The binder covers a largely helical surface on an HxlR family transcriptional regulator from Paenibacillus. Two helical stretches present a small hydrophobic patch among histidines and many acidic side chains, with a loop and neighbouring strands at one edge. All structures and effects on binding described here are computed rather than measured, and may be mistaken.

Target sequence: MSEHSEHNEEYEVCTEVIGEVLKIVAVKRAVHVIGELHDGPQRFNRLRRNLGNISTQSLTVILRHLEQNGIIQRQVMPTMPVTVEYSLTEQGREFEDVLNVIHDWGASRREHRTSLGKASSLSEK

Starting antibody Fv: VH: QVQLVQSGAEVKKPGSSVKVSCKASGYTFTSYNMSWVRQAPGQGLEWIGGILMYLEKPNYNAKFQGRVTITVDKSTTTAYMELSSLRSEDTAVYFCARTDSSSSGKVLEVWGQGTTVTVSS VL: DIQMTQSPSSLSASVGDRVTITCKASQSVQKYVAWYQQKPGKAPKFLIYAGSKRASGVPDRFSGSGSGTDFTLTISSLQPEDFATYFCQQTYRAPRTFGQGTKLEIK

Computed backbone of the complex, before any changes:
């Protein structure tokens, strides 16, 4: 009981760390917003247009989510009139490396499943 | 070892298109972004654009928007840059370069050998 | 677009000299400047990133400094292999523009 309970607690702590990271991308279109900011800061309305005219409400939720997780920052620019830009933080730039690894694993997994399908098709002859 | 090997030199007529290939080896192709840069004779470097691998999304310098297409073929670990409606001003050496996204600040870490494109009548 | 202006456009120096090349951005790029070395007929070689960090294998006679709009590449004691053209690049905002280059020639 107590030894099994200790293992479960350690496992749950590791799962919580991974879960926290996965929640960053669990919001719909979050990865696409990160990708739009890959090439530099953008204003809200430009982000909306580049994301296929996503609703103002949806984009606001995503930007707040990413800001709360330290992935993006909001900057007030000294222009006339004053403008607000969103950009990747240094942590956000590091998170793109995580996205690359996730994409690489997923692409490899998809390719493996396709190769098994092709091999099965050839062997039917 | 990491290598980027580009296709050979091209001579093109004005109004035509060119497609330069960049074969990558020695690393996990889909883990790194790719950029394209050109250098006209006796001139500096000019960023054409690149491709963000986790979305397979290209981004172009507005100067080339509408004339350039950047693509990748993951099965052959090859990147491509196609430039259409060629003019004499497009005569340059074209480079591909692997781009690191995080701690290096998106620097052009590993370069291909370059592909000379000459546009003349 | 962010313009990157290098100074000087060219300079002559002797082996053993200390050389400073500057790069000015038209607006803040924070620390996101890279430096490259290019020899004739070759692709550029990556030297410095994030304004001041050396790439792997780059001799410590190369150093970078700066943030915001003003950046400097310093070569503390020139070697024969250092005669080349040097480019800065901002990597903060696309298009990721280069400086026009500084040609470093042997005197």
């Amino acid at each position: 009981m107590s030894e099994h309970s200790e293992h479960n607690e350690e496992y749950e702590v590791c799962t919580e760390v991974i879960g926290e990271v996965l929640k960053i991308v669990a919001v719909k279109r979050a990865v696409h917003v990160i990708g739009e900011l890959h090439d530099g800061p953008q204003r809200f309305n430009r982000l909306r247009r580049n994301l296929g005219n996503i609703s103002t409400q949806s984009l606001t939720v995503i930007l707040r989510h990413l800001e709360q997780n330290g992935i993006i920052q909001r900057q007030v620019m000294p222009t006339m009139p004053v403008t607000v830009e969103y950009s990747l933080t240094e942590q956000g730039r590091e998170f793109e490396d995580v996205l690359n690894v996730i994409h690489d694993w997923g692409a490899s997994r998809r390719e493996h499943r396709t190769s098994l399908g092709k091999a099965s098709s050839l062997s039917e002859k | 070892q990491v290598q980027l090997v580009q296709s050979g030199a091209e001579v093109k007529k004005p109004g035509s298109s060119v497609k330069v290939s960049c074969k990558a080896s020695g690393y996990t192709f889909t883990s790194y972004n790719m950029s394209w840069v050109r250098q006209a004779p006796g001139q500096g470097l000019e960023w054409i654009g690149g491709i963000l691998m986790y979305l397979e999304k290209p981004n172009y310098n507005a100067k080339f928007q509408g004339r350039v297409t950047i693509t990748v073929d993951k099965s052959t670990t090859t990147a491509y840059m196609e430039l259409s409606s060629l003019r004499s001003e497009d005569t340059a050496v074209y480079f591909c370069a692997r781009t690191d996204s995080s701690s290096s600040g998106k620097v052009l870490e590993v370069w291909g050998q370059g592909t000379t494109v000459t546009v003349s009548s | 677009d962010i313009q990157m202006t290098q100074s000087p456009s060219s300079l002559s120096a002797s082996v053993g000299d200390r050389v400073t090349i500057t790069c000015k951005a038209s607006q803040s790029v924070q620390k996101y400047v890279a430096w490259y070395q290019q020899k004739p007929g070759k692709a550029p070689k990556f030297l410095i990133y994030a304004g001041s960090k050396r790439a792997s294998g780059v001799p410590d006679r190369f150093s970078g400094s700066g943030s915001g709009t003003d950046f400097t590449l310093t070569i503390s004691s020139l070697q024969p292999e250092d005669f080349a053209t040097y480019f800065c690049q901002q990597t903060y905002r696309a298009p990721r523009t280069f400086g026009q280059g500084t040609k470093l020639e042997i005197k």

HC and LC mark the binder's heavy and light chains, each numbered sequentially. Initially, the HC loops lie against the helices, while LC CDR3 meets the target around D39 and P41. Each mutant is made from, and compared with, the working design, meaning the best design up to that point.

## Mutant 1: across the HC loops

With HC T28→A, Y54→K, E56→L and S102→R, predicted affinity falls sharply. HC Y54 originally lies against target V31, G35, E96, L99, N100 and H103 and hydrogen-bonds to E96, whereas the other replaced residues only graze the surface. Losing the ring is a plausible cause, but the mutant cannot be placed reliably, so its contacts are unknown.

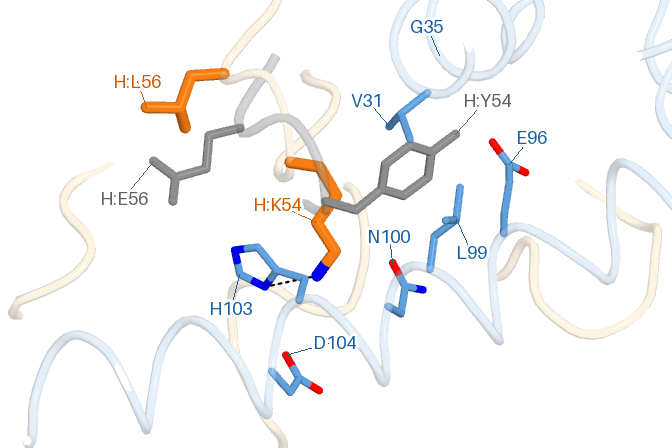
HC Y54→K and E56→L near target V31, E96, L99 and H103, with old side chains gray, new ones orange and target residues blue. Here and below, any dashes link polar atoms that lie close in one sampled model; the discussion ignores those that don't recur across predictions.

## Mutant 2: HC loops and LC CDR3

Combining HC T30→Q, L52→E and S102→T with LC R93→K ranks far worse. Beforehand, HC T30 hydrogen-bonds to target D104, HC L52 rests on target G35 and H38, and LC R93 pairs with target E85. No dependable complex emerges afterwards. A glutamate near target E36 and D39 may be repelled, although its effect is not isolated.

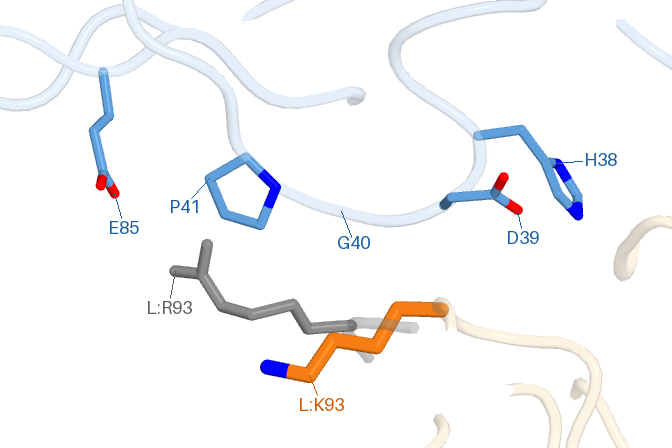
LC R93→K beside target D39, P41 and E85.

## Mutant 3: aromatic substitutions

Predicted binding is greatly reduced by HC T28→A, L55→Y and S102→Y with LC R93→H. The original HC L55 sits against target H32, and HC S102 skims target R93 and D97. Tyrosines may be too bulky at these sites, but the mutant's placement is too uncertain to tell.

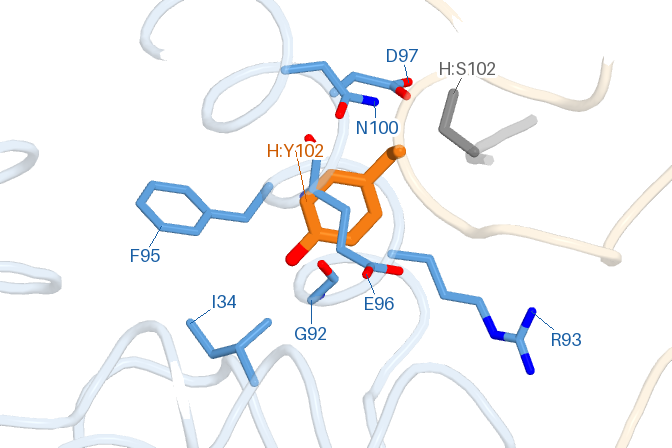
HC S102→Y, laid onto the earlier design's pose, near target R93, E96 and D97.

## Mutant 4: HC CDR2, CDR3 and LC CDR1

HC M53→H, S102→T and K106→G with LC Q30→E leave predicted binding essentially unchanged. HC H53 fits more closely against target N100 and H103 than the methionine and hydrogen-bonds to H103, while LC E30 bonds to target Q75. HC G106 gives up the lysine's contacts with target H38, but also removes a positive charge near target R93. Gains and losses may cancel, and the starting design is kept.

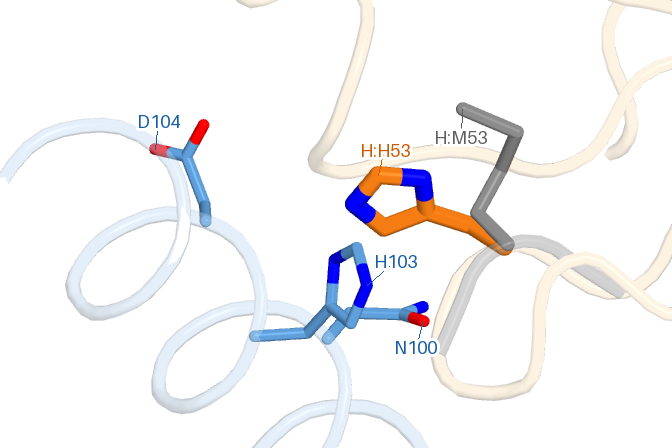
HC M53→H beside target N100, H103 and D104.

## Mutant 5: HC position 106

With HC K106→Y alone, predicted affinity rises. The CDR3 lysine contacts target H38 but sits near the like charge of target R93. Tyrosine lies against target H38, R93 and E96 and hydrogen-bonds to E96. Nearby, HC K57 replaces LC R96 as the salt-bridge partner of target D39.

A neutral ring with a polar tip appears to suit this site of mixed charge. Since mutant 4 also removes the lysine without a net gain, the new contacts probably matter beyond relief of repulsion. HC Y106 enters the working design.

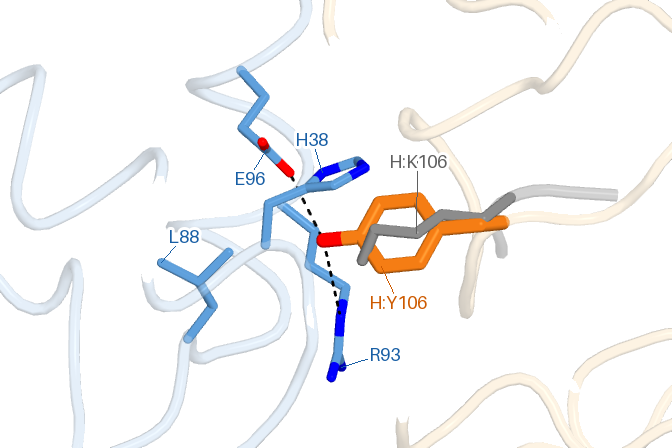
HC K106→Y among target H38, L88, R93 and E96.

## Mutant 6: LC position 96

The single mutation LC R96→F ranks worse and is not retained. Arginine hydrogen-bonds to the backbone of target H38, whereas phenylalanine simply rests against target D39. HC N33 gains a bond to target H38, but HC Y106 loses its bond to target E96 and HC K57 its salt bridge with target D39. This acidic edge seems to prefer a positive hydrogen-bond donor to a nonpolar ring.

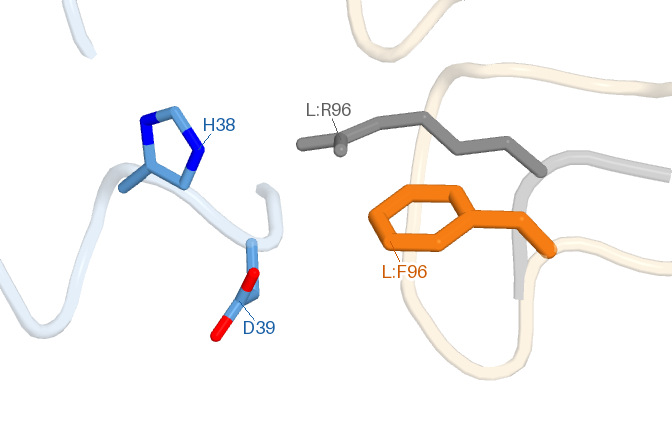
LC R96→F next to target H38 and D39.

## Mutant 7: HC CDR2

After HC L52→E, M53→N, Y54→V and E56→S, predicted affinity falls steeply. The mutations remove both the leucine covering target G35 and H38 and the tyrosine spanning the helices. No reliable bound arrangement is found, so lost hydrophobic packing is only a likely explanation.

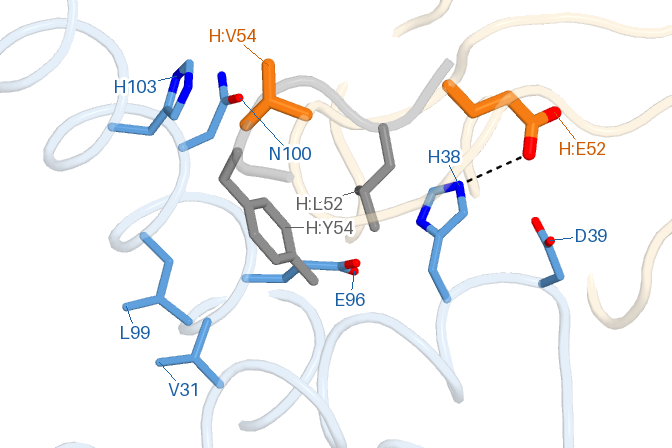
HC Y54→V and L52→E near target V31, H38, D39, E96 and L99.

## Mutant 8: HC CDR1 and CDR3

HC T30→S, Y32→H, S104→G and V107→S together improve predicted binding, and all are carried forward. HC S30 keeps the threonine's contacts with target D104, HC position 32 still only brushes target N100, and HC position 107 still has no lasting contact. Unlike the serine it replaces, HC G104 makes a backbone hydrogen bond to target R93.

New bonds also join HC N33 to target N100, the HC S103 backbone to target E94, and the LC T91 backbone to target R93, although HC K57 loses its salt bridge with target D39. Glycine's flexibility may let the loop settle closer, but no single mutation can be credited.

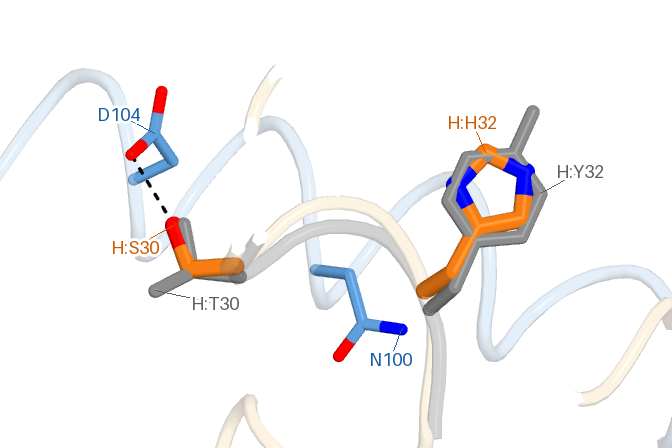
HC T30→S and Y32→H near target N100 and D104.

## Mutant 9: HC position 58

HC P58→T ranks about level with the working design and is not adopted. Neither residue makes steady contact with the target. Neighbouring HC K57 regains its salt bridge with target D39, which suggests that this pairing adds little.

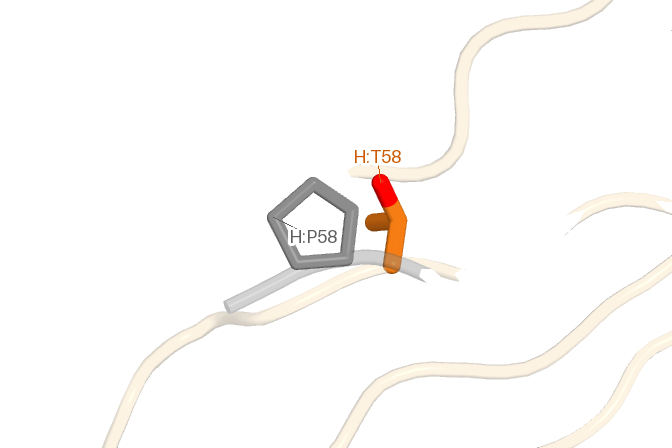
HC P58→T, with no target residue close enough to be drawn.

## Mutant 10: HC positions 30, 54, 57 and 104

A large fall in predicted affinity follows HC S30→K, Y54→V, K57→N and G104→Q. HC V54 still meets target L99, N100 and H103, but lacks the tyrosine's reach to V31 and E96 and its hydrogen bonds. HC K30 loses the bond to target D104, HC N57 the salt bridge with target E36, and HC Q104 the backbone bond to target R93. Every mutated site gives something up, so the cost may be shared.

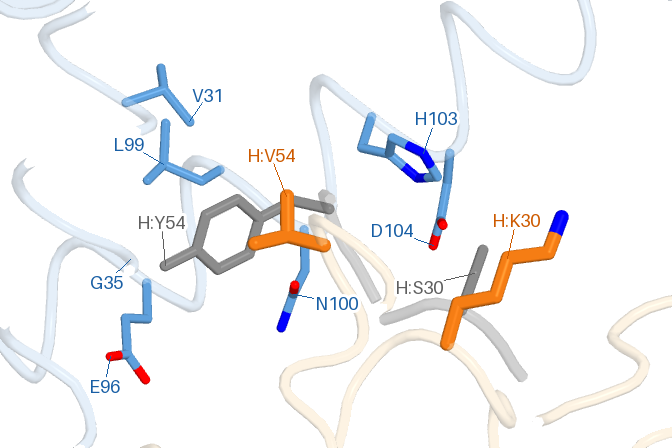
HC Y54→V and S30→K near target V31, E96, L99, H103 and D104.

## Mutant 11: LC position 93

Predicted binding is about the same with LC R93→S, so the working design stays. The arginine lies on target P41, bonds to its backbone and pairs with target E85, while serine only skims that loop. These contacts appear dispensable, perhaps because water competes for them at the rim. The result also hints that the losses in mutants 2 and 3 stem mainly from their HC mutations.

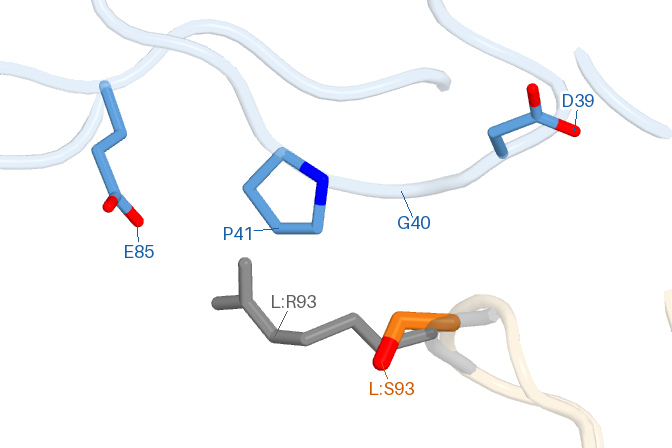
LC R93→S beside target D39, G40, P41 and E85.

## Mutant 12: HC position 109

HC E109→D makes no appreciable difference to predicted affinity and is set aside. The side chain shortens but keeps its charge, and neither version engages the target persistently.

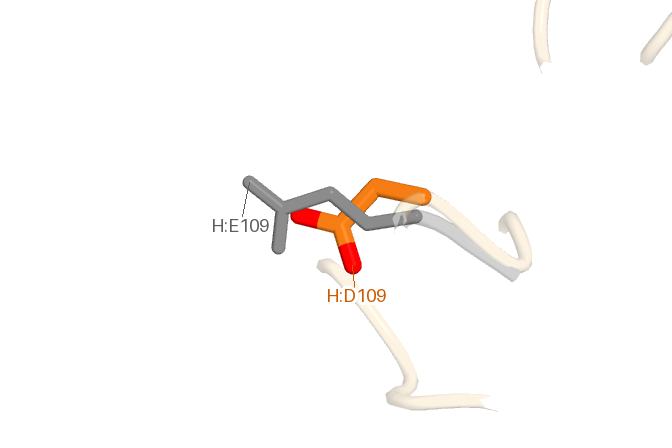
HC E109→D, with no target residue near enough to show.

## Mutant 13: HC loops and LC position 91

The mutant carrying HC N33→L, Y54→L and G105→E with LC T91→I ranks far worse. HC L54 retains target V31, L99 and N100 but loses E96 and H103, and HC L33 trades a hydrogen bond to target N100 for contact with H38. HC E105 brings a negative charge close to target E90, and the backbone bonds from HC S103 and G104 disappear. LC I91 preserves its backbone bond, so the missing ring and disturbed HC CDR3 are likelier causes.

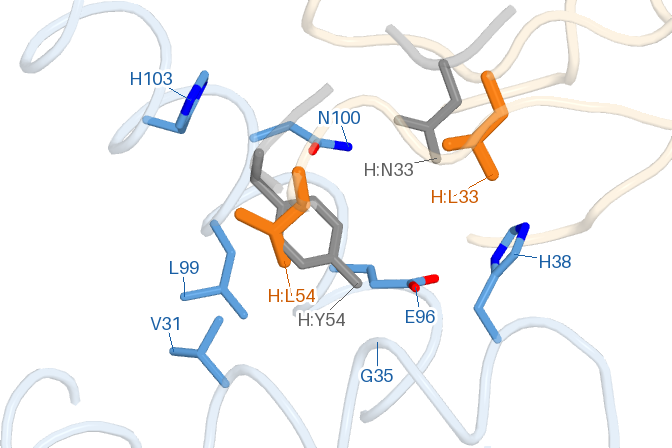
HC Y54→L and N33→L near target V31, H38, E96, L99 and N100.

## Mutant 14: both CDR3 loops

With HC S102→T, G104→S and Y106→K plus LC R93→M, predicted binding is reduced. HC K106 forms a salt bridge with target E96 and contacts target R93, but loses the tyrosine's hold on target H38. HC S104 lacks the glycine's backbone bond, and LC M93 keeps only its packing against target P41. The new salt bridge apparently does not offset these losses.

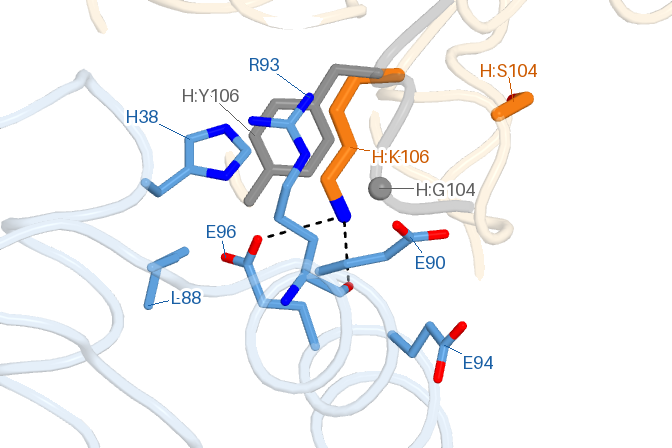
HC Y106→K and G104→S near target H38, R93, E94 and E96.

## Mutant 15: HC positions 30, 53, 104 and 106

Predicted affinity falls when HC S30→T, M53→H, G104→S and Y106→G are combined. HC T30 keeps its bond to target D104, and HC H53 adds bonds to target H103 and D104. However, HC S104 and G106 make no steady contact, giving up their predecessors' links to target H38, R93 and E96. As in mutant 14, losses in HC CDR3 seem to outweigh the gains.

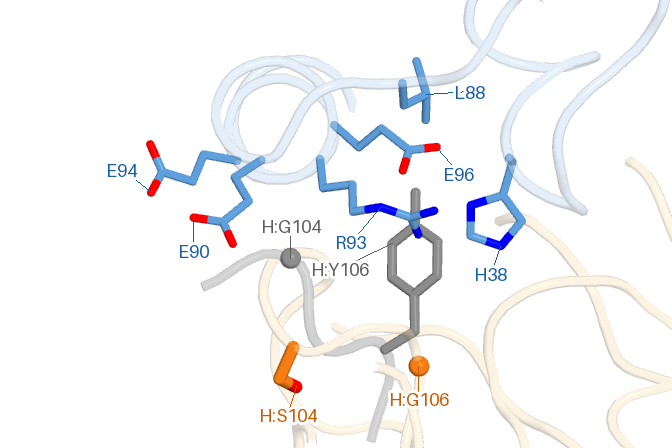
HC Y106→G and G104→S near target H38, R93, E94 and E96.

## What the predictions favor

The best design overall is mutant 8, which ranks far better than the start and carries HC T30→S, Y32→H, S104→G, K106→Y and V107→S.

Final sequence: VH: QVQLVQSGAEVKKPGSSVKVSCKASGYTFSSHNMSWVRQAPGQGLEWIGGILMYLEKPNYNAKFQGRVTITVDKSTTTAYMELSSLRSEDTAVYFCARTDSSSGGYSLEVWGQGTTVTVSS VL: DIQMTQSPSSLSASVGDRVTITCKASQSVQKYVAWYQQKPGKAPKFLIYAGSKRASGVPDRFSGSGSGTDFTLTISSLQPEDFATYFCQQTYRAPRTFGQGTKLEIK

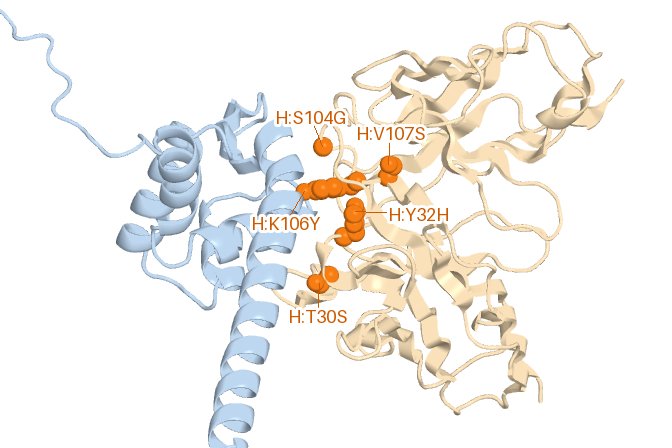
The whole final complex, with the target pale blue, the binder pale orange and side chains that differ from the start as orange spheres.

The predictions favor tyrosines at HC 54 and HC 106, both hydrogen-bonded to target E96. The first covers the patch around target V31 and L99, and the second lies against target H38 and R93. A single mutation supports HC Y106. The case for HC Y54 is indirect, since every mutant replacing it ranks far worse but also carries other mutations.

Around these rings, the favored design has a leucine at HC 52 over target G35 and H38, and an arginine at LC 96 bonding to target H38. Small residues at HC 103 and 104 offer backbone bonds to target E94 and R93, while short polar side chains at HC 30 and 33 meet target D104 and N100. LC 93, HC 58 and HC 109 tolerate the single substitutions tried.

The predictions argue against phenylalanine at LC 96 and, less directly, against replacing either tyrosine with a smaller or charged residue, crowding the HC CDR3 tip, or placing acidic side chains at HC 52 or 105, close to the target's own negative charges.